Mutational analysis of a minibinder against limonene-1,2-epoxide hydrolase

The target is a bacterial limonene-1,2-epoxide hydrolase, with the sequence: MSNSDVITAFCEAWAERDLDKIMDFFTDDAVYHNIPVDPASVGKEEIRAVIESFTAAPQSIEFKVHHQAESSDGVVMNERTDVFRIGDGAIQLRVMGTFELTDGKISAWRDYFDMQQYMNQLPQQGQSS

The starting design is a 68-residue minibinder: SPMSPEELEEDRRERIRDAILISAYPYLLLPEEEAVELLKEVFERNGFEVTDEALREFIRSLREIKSQ

A model of the two together, with the target as the first chain:
């Protein structure tokens, strides 16, 4: 199974919203960083807390991969739209992701996205339905 | 200079709490009381006790940040 195939399966696993399955893709000492938001999450315990927080509210999650490539040294990069459907609304985040793998597991994951685009999808103070 | 085992555990717990809070923006798409209920469950599963009022204040603060 190529590193690219592992990342395809990782992105698909989010649709099940199964935290244990998602966490099985990581090395014990993995680093996960949403680049616009410091600090990075280091190790499975911190990563689990972040992913649990992301998966608790949505009724559906889809990582729509548009393009994916693998470098000669095994780094996987993809362009995605990550869709989180929550209540009557949704967040659609345009992302470039970089994935470093060790022995077929994610050892580093960096997502690059426009923080303003993300914030603009959230309701404002006093906004109703 | 190296942290004791107790200090290391406290630091780990603080980083976990902060990771949950940083990830909470999507909860703004829910009615406030539903958001409070779900976020409380996430905190409790991670070993933290939080009050509904503290979570309401936090969620309201996130809405104010968006207006910036």
């Amino acid at each position: 199974m190529s590193n690219s195939d592992v990342i395809t399966a990782f992105c698909e696993a989010w649709a099940e919203r199964d935290l244990d399955k998602i966490m099985d893709f990581f090395t014990d000492d993995a680093v996960y960083h949403n680049i616009p938001v410091d600090p990075a999450s280091v190790g499975k315990e911190e990563i689990r807390a972040v992913i649990e927080s992301f998966t608790a509210a949505p009724q559906s999650i889809e990582f729509k991969v548009h393009h994916q490539a693998e470098s000669s040294d095994g780094v996987v990069m993809n362009e995605r739209t990550d869709v989180f459907r929550i209540g009557d609304g949704a967040i659609q985040l345009r992302v470039m992701g970089t994935f470093e793998l060790t022995d077929g597991k994610i050892s580093a994951w960096r997502d690059y996205f426009d923080m303003q685009q993300y914030m603009n999808q959230l309701p404002q103070q006093g906004q109703s339905s | 200079s190296p942290m004791s085992p107790e200090e290391l555990e406290e630091d780990r717990r603080e980083r976990i709490r902060d990771a949950i809070l940083i990830s909470a923006y999507p909860y703004l798409l829910l009615p406030e009381e539903e958001a409070v209920e779900l976020l409380k469950e996430v905190f409790e599963r991670n070993g933290f006790e939080v009050t509904d009022e503290a979570l309401r204040e936090f969620i309201r603060s996130l809405r104010e940040i968006k207006s910036q």

Every structure described here, and every gain, loss or lack of change in binding, is a computational estimate rather than a measurement.

1. The first round combines S23K, P26S and Y27W in the binder's first helix. S23 rests against target F54 and P26 against target I91, while Y27 touches target A57 and hydrogen-bonds to the backbone of target S53. When these mutations enter the starting design, which serves as the reference, predicted binding is greatly weakened. No reliable complex emerges. Larger side chains at 23 and 27 may crowd the interface, and serine offers little to a nonpolar patch.

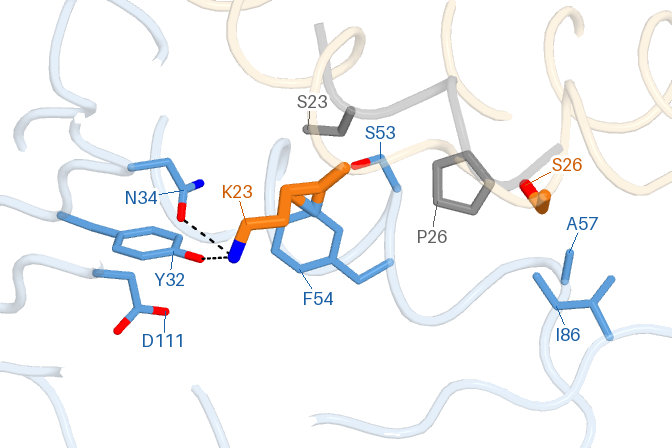
S23K and P26S near target S53, F54, A57 and I86, with old side chains in gray, new ones in orange and target residues in blue. Throughout, dashed lines are the polar contacts of just the one model drawn; some don't hold up in repeat predictions, and the text doesn't count them.

2. I20L alters a first-helix residue lying against target A49, and L38H a second-helix residue against target A57. This binder is predicted to bind much more weakly than the reference. Both new residues keep their partners, and binder L28 loses target P123 as other contacts form. These small shifts do not explain so large a loss.

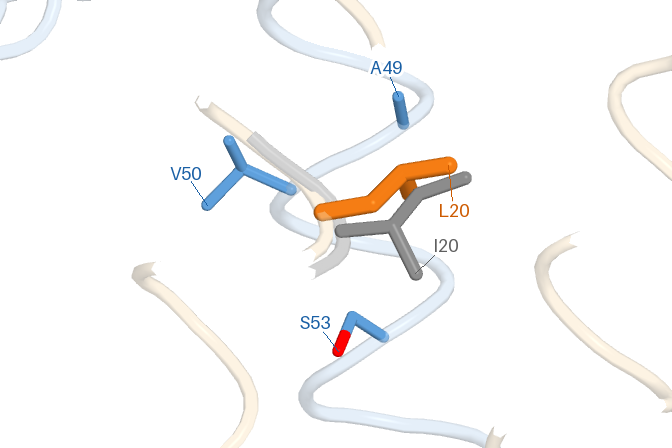
I20L beside target A49, V50 and S53.

3. Next come I22M, L30Q, L39Q and K66F. Binder I22 contacts target V37, L30 contacts target I86, and L39 has no stable partner. In the third helix, K66 lies along target M119, N120, L122 and Q124, hydrogen-bonding to the L122 backbone. Introducing these mutations sharply decreases predicted affinity, and the binder cannot be placed with confidence. A polar glutamine facing the target's isoleucine is one plausible cause among the four changes.

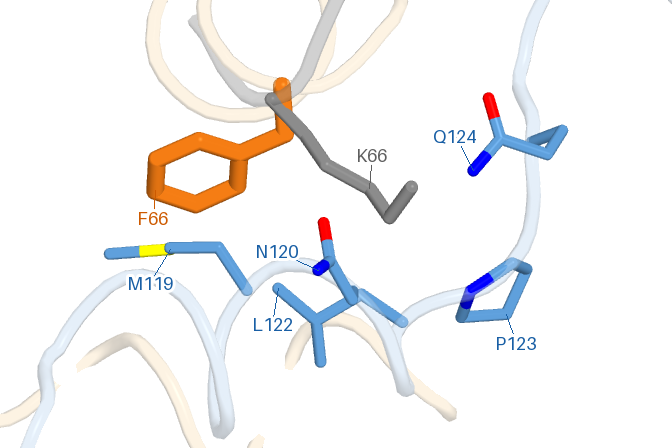
K66F with target M119, N120, L122, P123 and Q124.

4. I65L and K66M change the same lysine and its neighbor, which only grazes target M119. In simulations of the complex, the variant binds about as favorably as the reference, which is retained. L65 has no lasting contact, while M66 keeps target M119 and L122 without the hydrogen bond. The lysine's charge therefore appears dispensable.

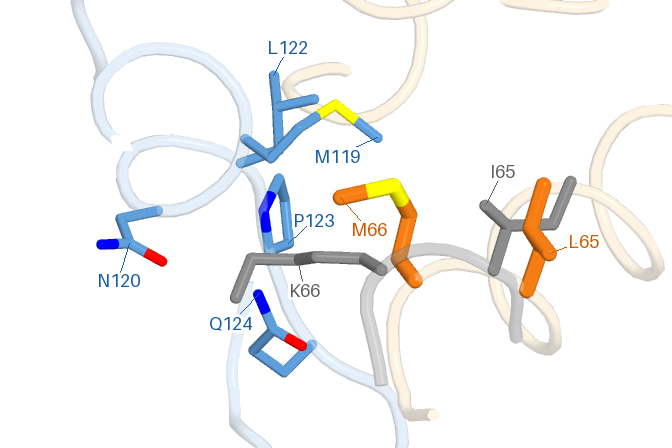
K66M and I65L near target M119, L122 and Q124.

5. This round makes R12V, I16L, L29I and R45K. Binder R12 and R45 form salt bridges with target E45 and E52, respectively. I16 leans on target E45 and E46, and L29 sits among target I86, A90, I91 and P123. With these mutations, predicted binding is greatly weakened, and no dependable pose is found. Valine cannot form a salt bridge, and isoleucine's branch near the backbone may fit poorly at 29, but neither effect is isolated.

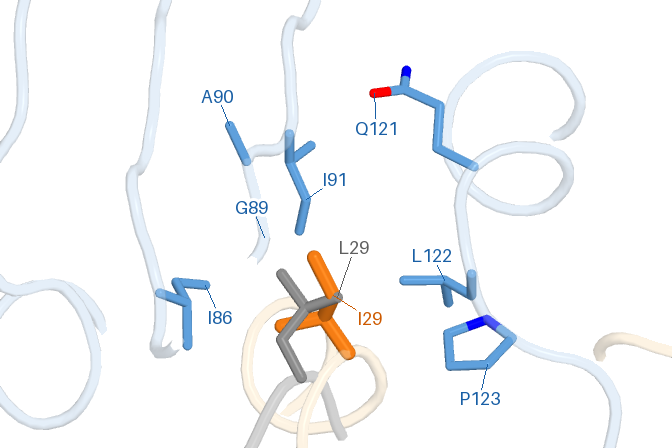
L29I among target I86, A90, I91 and P123.

6. R12N and I16E revisit the residues facing target E45 and E46. They are joined by L39F, at a position without steady target contact, and R63H, where the arginine touches target Q125. This binder is expected to bind far more weakly than the reference, and its position is unresolved. Removing a positive charge and adding a negative one beside two target glutamates probably creates repulsion.

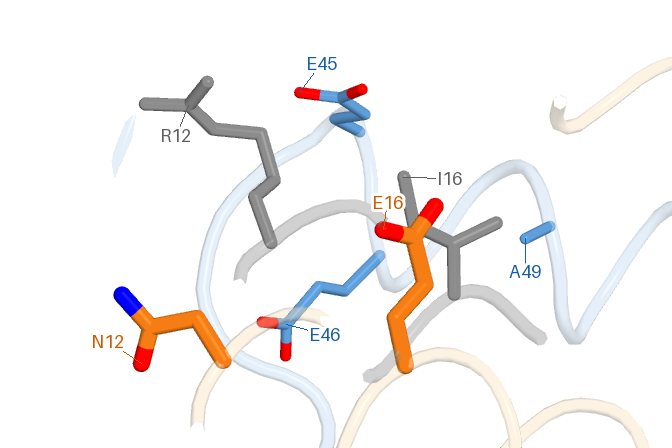
I16E and R12N facing target E45, E46 and A49.

7. L29P and L38F replace the leucines against the target's I86 and I91 patch and its A57, respectively. L39M and E64R affect residues with little or no target contact. Introducing all four leaves predicted affinity essentially unchanged, and the reference stands. P29 touches target I86, I91 and L122, and F38 spans target A56 and A57. Binder Y25 trades target M119 and L122 for F54 and a hydrogen bond to Y118, so gains and losses may cancel.

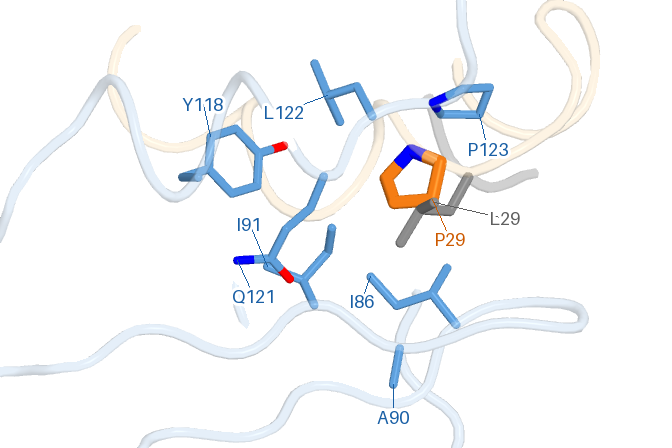
L29P among target I86, I91, Y118 and L122.

8. L30T changes the binder loop residue resting on target I86, alongside L39A away from the target and R63I next to target Q125. In simulations, the variant binds much less favorably than the reference and adopts no convincing pose. As in round 3, a polar replacement at 30 accompanies the loss, suggesting that this site prefers a hydrocarbon side chain.

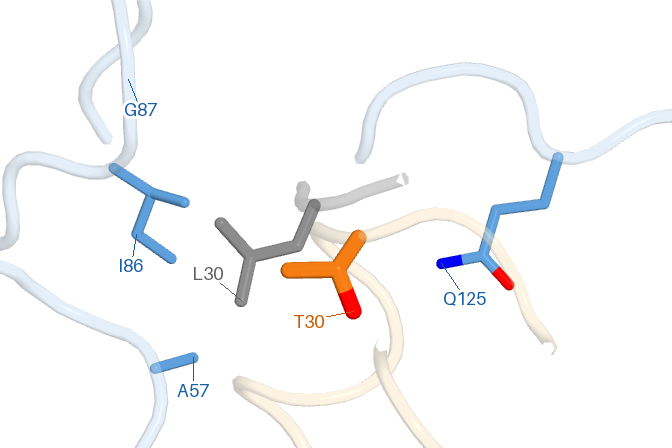
L30T near target A57, I86 and G87.

9. A19I enlarges a residue that just brushes target E46 and V50, S23W one against target F54, and R45K alters the salt-bridge partner of target E52. When these are introduced, predicted binding is weakened. K45 preserves the bridge, I19 meets target E46, A49 and V50, and W23 reaches target N34, V37, V50 and F54. However, binder I22, Y25 and L28 each lose a contact, so the added bulk may displace the first helix.

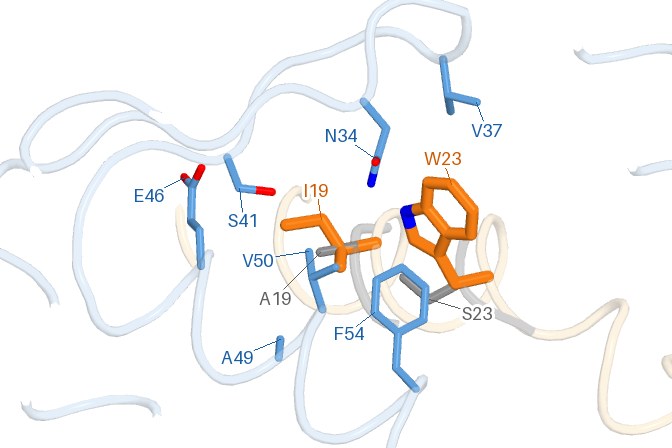
S23W and A19I against target N34, V37, E46, V50 and F54.

10. The mutations here are I22K, Y27F, L30I and N46Q. Binder I22 touches target V37, Y27 engages target S53 and A57, L30 touches target I86, and N46 hydrogen-bonds to target E52. This binder is predicted to bind more strongly and becomes the reference, carrying all four forward. K22 keeps target V37 and adds a hydrogen bond to the target's P39 backbone. F27 covers target A56 and A57, I30 hydrogen-bonds through its backbone to target S129, and Q46 retains target E52. Lysine plausibly suits its site by pairing a nonpolar stem with a donor for exposed carbonyls, though the credit cannot be divided.

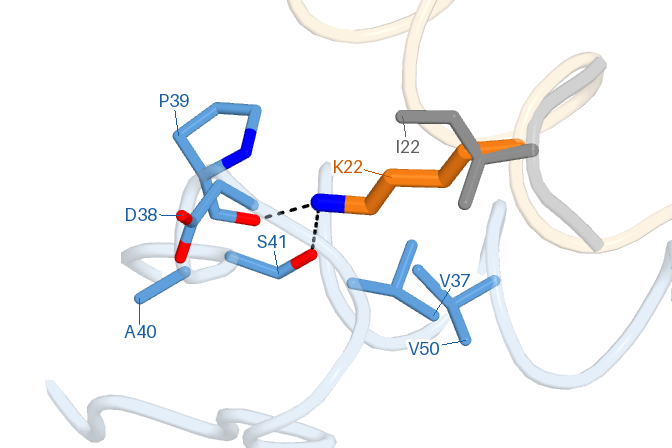
I22K beside target V37, D38, P39 and V50.

11. L29V shortens the leucine against target I86, I91 and P123, while V42F enlarges a second-helix residue against target E52 and S53. Introducing the pair greatly decreases predicted affinity, leaving no trustworthy pose. Valine shares the branching of the isoleucine tried in round 5, which may be unsuitable at 29. Alternatively, F42 may collide with the target helix.

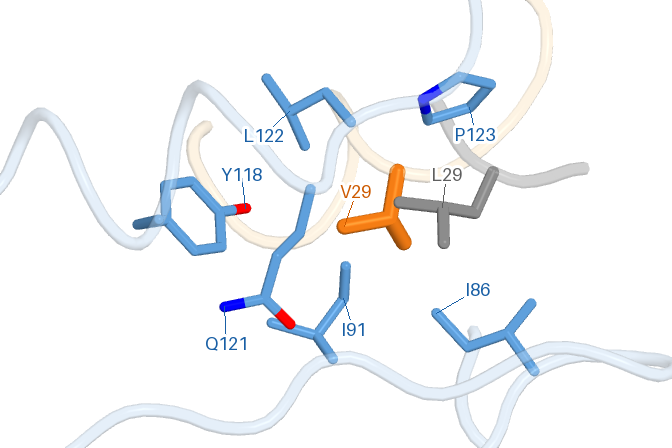
L29V near target I86, I91, L122 and P123.

12. L29F changes that leucine again, together with L28I, where the old residue touches target L122 and P123. In simulations, the variant binds about as favorably as the reference and is not adopted. I28 keeps both partners, and F29 adds target L122 to the leucine's contacts. The patch seems to accommodate a ring without rewarding the extra size.

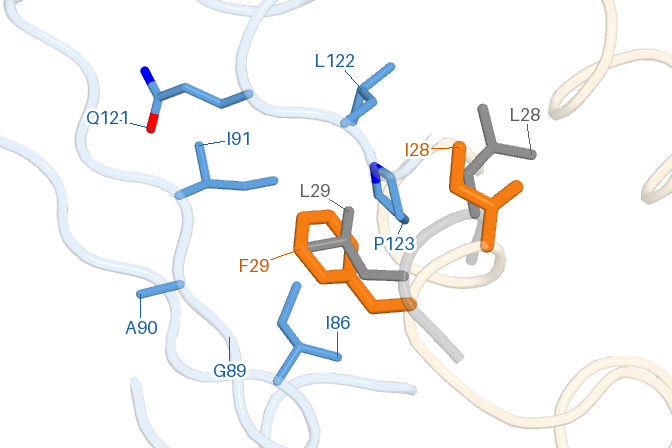
L29F and L28I with target I86, I91, L122 and P123.

13. I16V trims the residue against target E45, and A19V enlarges one lightly touching target S41, E46, A49 and V50. With both in the reference, predicted binding is greatly weakened, and no confident placement results. Valine favors helices less than alanine does, and position 19 may also have little room to spare.

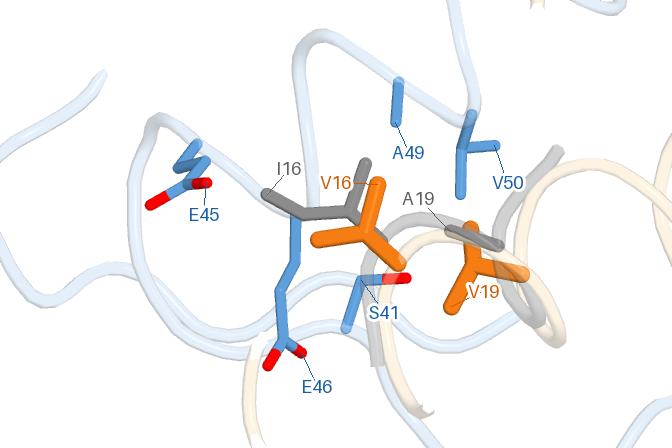
A19V and I16V facing target E45, E46, A49 and V50.

14. This round combines I20N, S23Y and K66V. Binder I20 contacts target A49 and S53, hydrogen-bonding to the latter through its backbone. S23 touches target V50 and F54, and K66 lies along target M119 and L122 to Q124, with hydrogen bonds to their backbone. This binder is expected to bind far more weakly than the reference, and its pose is uncertain. Crowding at 23 would agree with rounds 1 and 9, although the other mutations may contribute.

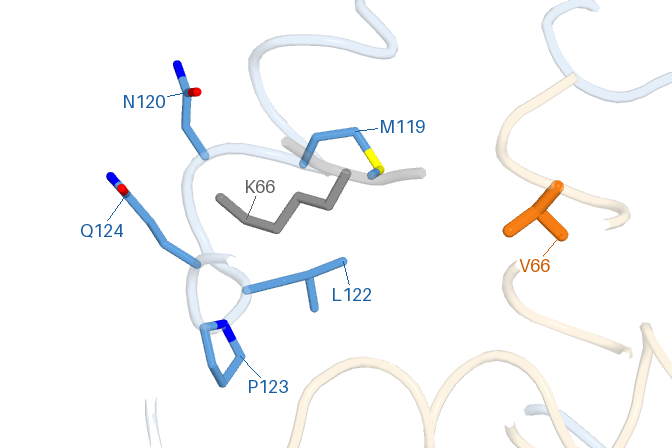
K66V, overlaid on the earlier design's pose, near target M119, L122, P123 and Q124.

15. S23G removes the side chain against target V50 and F54, P26L replaces a proline touching target F54, and I30L restores leucine where the binder backbone bonds to target S129. Introducing these increases predicted affinity, and all three pass into the new reference. The G23 backbone hydrogen-bonds to target S53, L26 nestles among target F54, F84, I86, I91 and Y118, and L30 meets target A57 and I86. Glycine probably allows a close approach while L26 fills a hydrophobic pocket, though neither is tested alone.

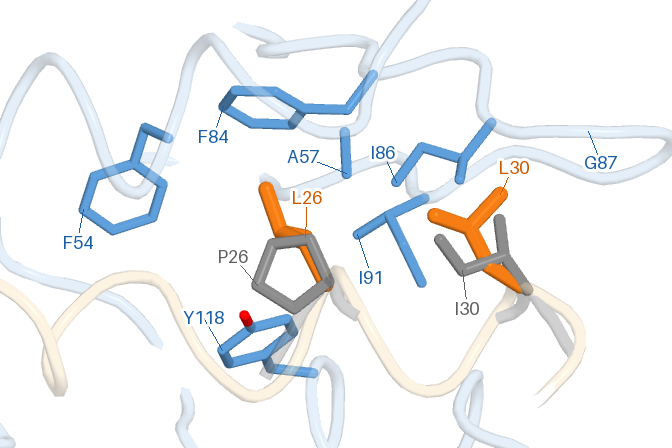
P26L and I30L among target F54, A57, F84, I86, I91 and Y118.

16. R15K, D18V, A19F and K22W all fall in the first helix. Binder R15 forms a salt bridge with target E46 and bonds to the target's A40 backbone, D18 touches target P39, and A19 touches target E46. K22 hydrogen-bonds to the backbone of target V37, D38 and P39. In simulations, the variant binds much less favorably than the reference. K15 keeps only the salt bridge, V18 scarcely reaches target P39, F19 spreads across target P39 to S41, E46 and V50, and W22 lies on target V37 and F54. The added nonpolar contact apparently cannot repay the lost hydrogen bonds to the target loop.

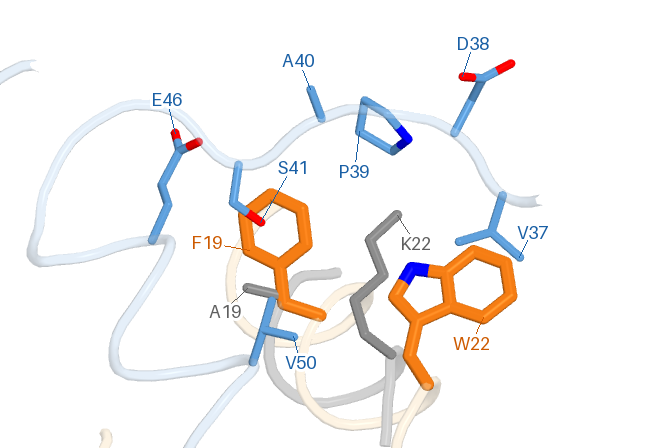
K22W and A19F near target V37, D38, P39, E46 and V50.

17. Q46Y replaces a glutamine that touches target A49 and hydrogen-bonds to target E52. K66A shortens the lysine that contacts target M119 and L122 and bonds to the L122 backbone. When both are introduced, predicted binding improves, and this variant becomes the reference. Y46 lies over target A49 and E52, keeps the E52 hydrogen bond and adds one to the target's R48 backbone. A66 touches only target L122. The tyrosine, offering both a broad ring and a hydroxyl, is the likelier source of the gain, although alanine may stabilize the third helix.

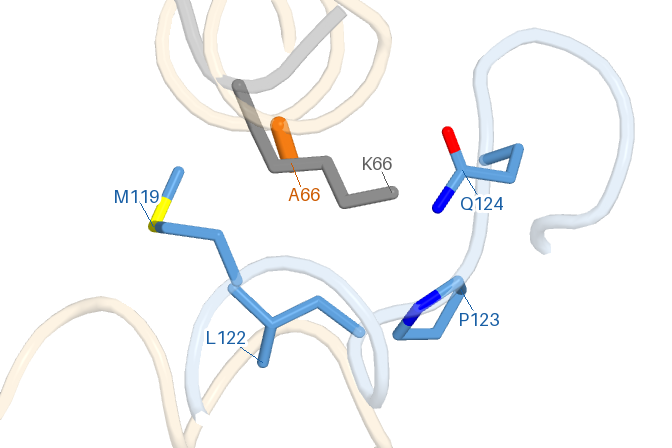
K66A near target M119, L122, P123 and Q124.

18. I20L and G23Y alter the two residues whose backbones bond to target S53, and L30S the leucine against target A57 and I86. This binder is predicted to bind much more weakly than the reference, which is kept. L20 retains its bond and touches target A49, but S30 hardly reaches target I86. Y23 contacts target N34, V37, V50 and F54, while binder K22 loses its bonds to target V37 and D38. Bulk at 23 and polarity at 30 again seem the likely causes.

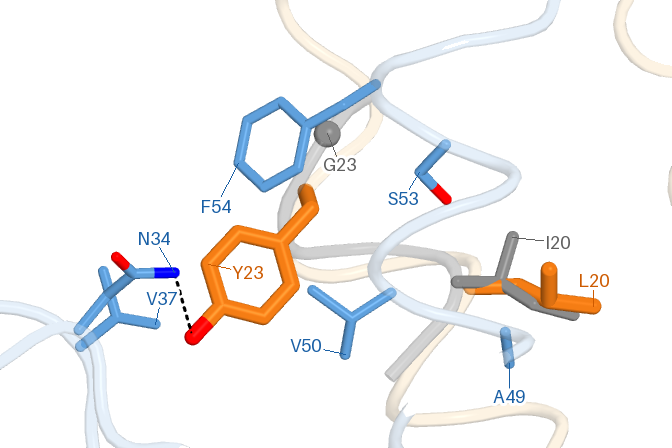
G23Y and I20L with target N34, V37, A49, V50, S53 and F54.

The best design overall comes from round 17. It differs from the start by I22K, S23G, P26L, Y27F, N46Y and K66A, has a confidently modelled interface, and is predicted to bind far better.

Its sequence is: SPMSPEELEEDRRERIRDAILKGAYLFLLLPEEEAVELLKEVFERYGFEVTDEALREFIRSLREIASQ

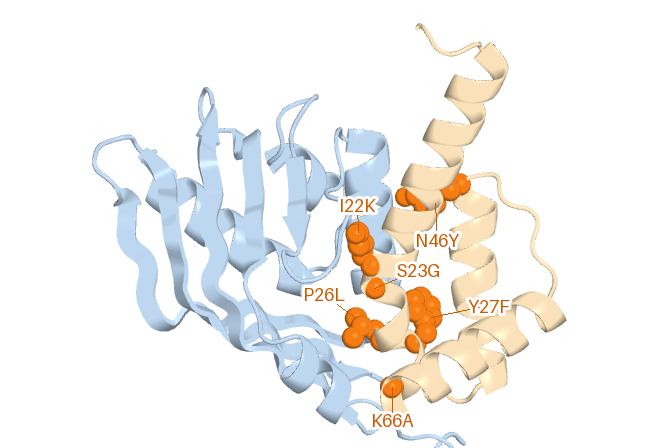
The final complex, with the target in pale blue, the binder in pale orange and side chains that differ from the start as orange spheres.

The predictions favor a binder with a hydrophobic center at the end of its first helix. Leucine at 26 fills the pocket of target F54, F84, I86, I91 and Y118, flanked by binder Y25 on target M115 to L122 and F27 on target A56 and A57. Position 29 accepts leucine, phenylalanine or proline, and position 30 leucine or isoleucine. Where the helix passes close to the target, small residues are favored, with alanine at 19 and glycine at 23.

Around this center, the favored designs supply polar partners. Binder K22 bonds to the backbone of target V37 to P39, and Y46 to target R48 and E52. Binder R12, R15 and R45 pair with target E45, E46 and E52, respectively. Position 66 needs no charge, since methionine and alanine are both tolerated.

The predictions argue against enlarging 19 or 23, placing valine or isoleucine at 29, making 30 polar, or replacing the isoleucines at 16 and 20. Because every round changes several residues, these preferences are inferences from recurring patterns. Added contacts alone are a poor guide, as bulky residues that touch more of this target often accompany lost interactions elsewhere and weaker predicted binding.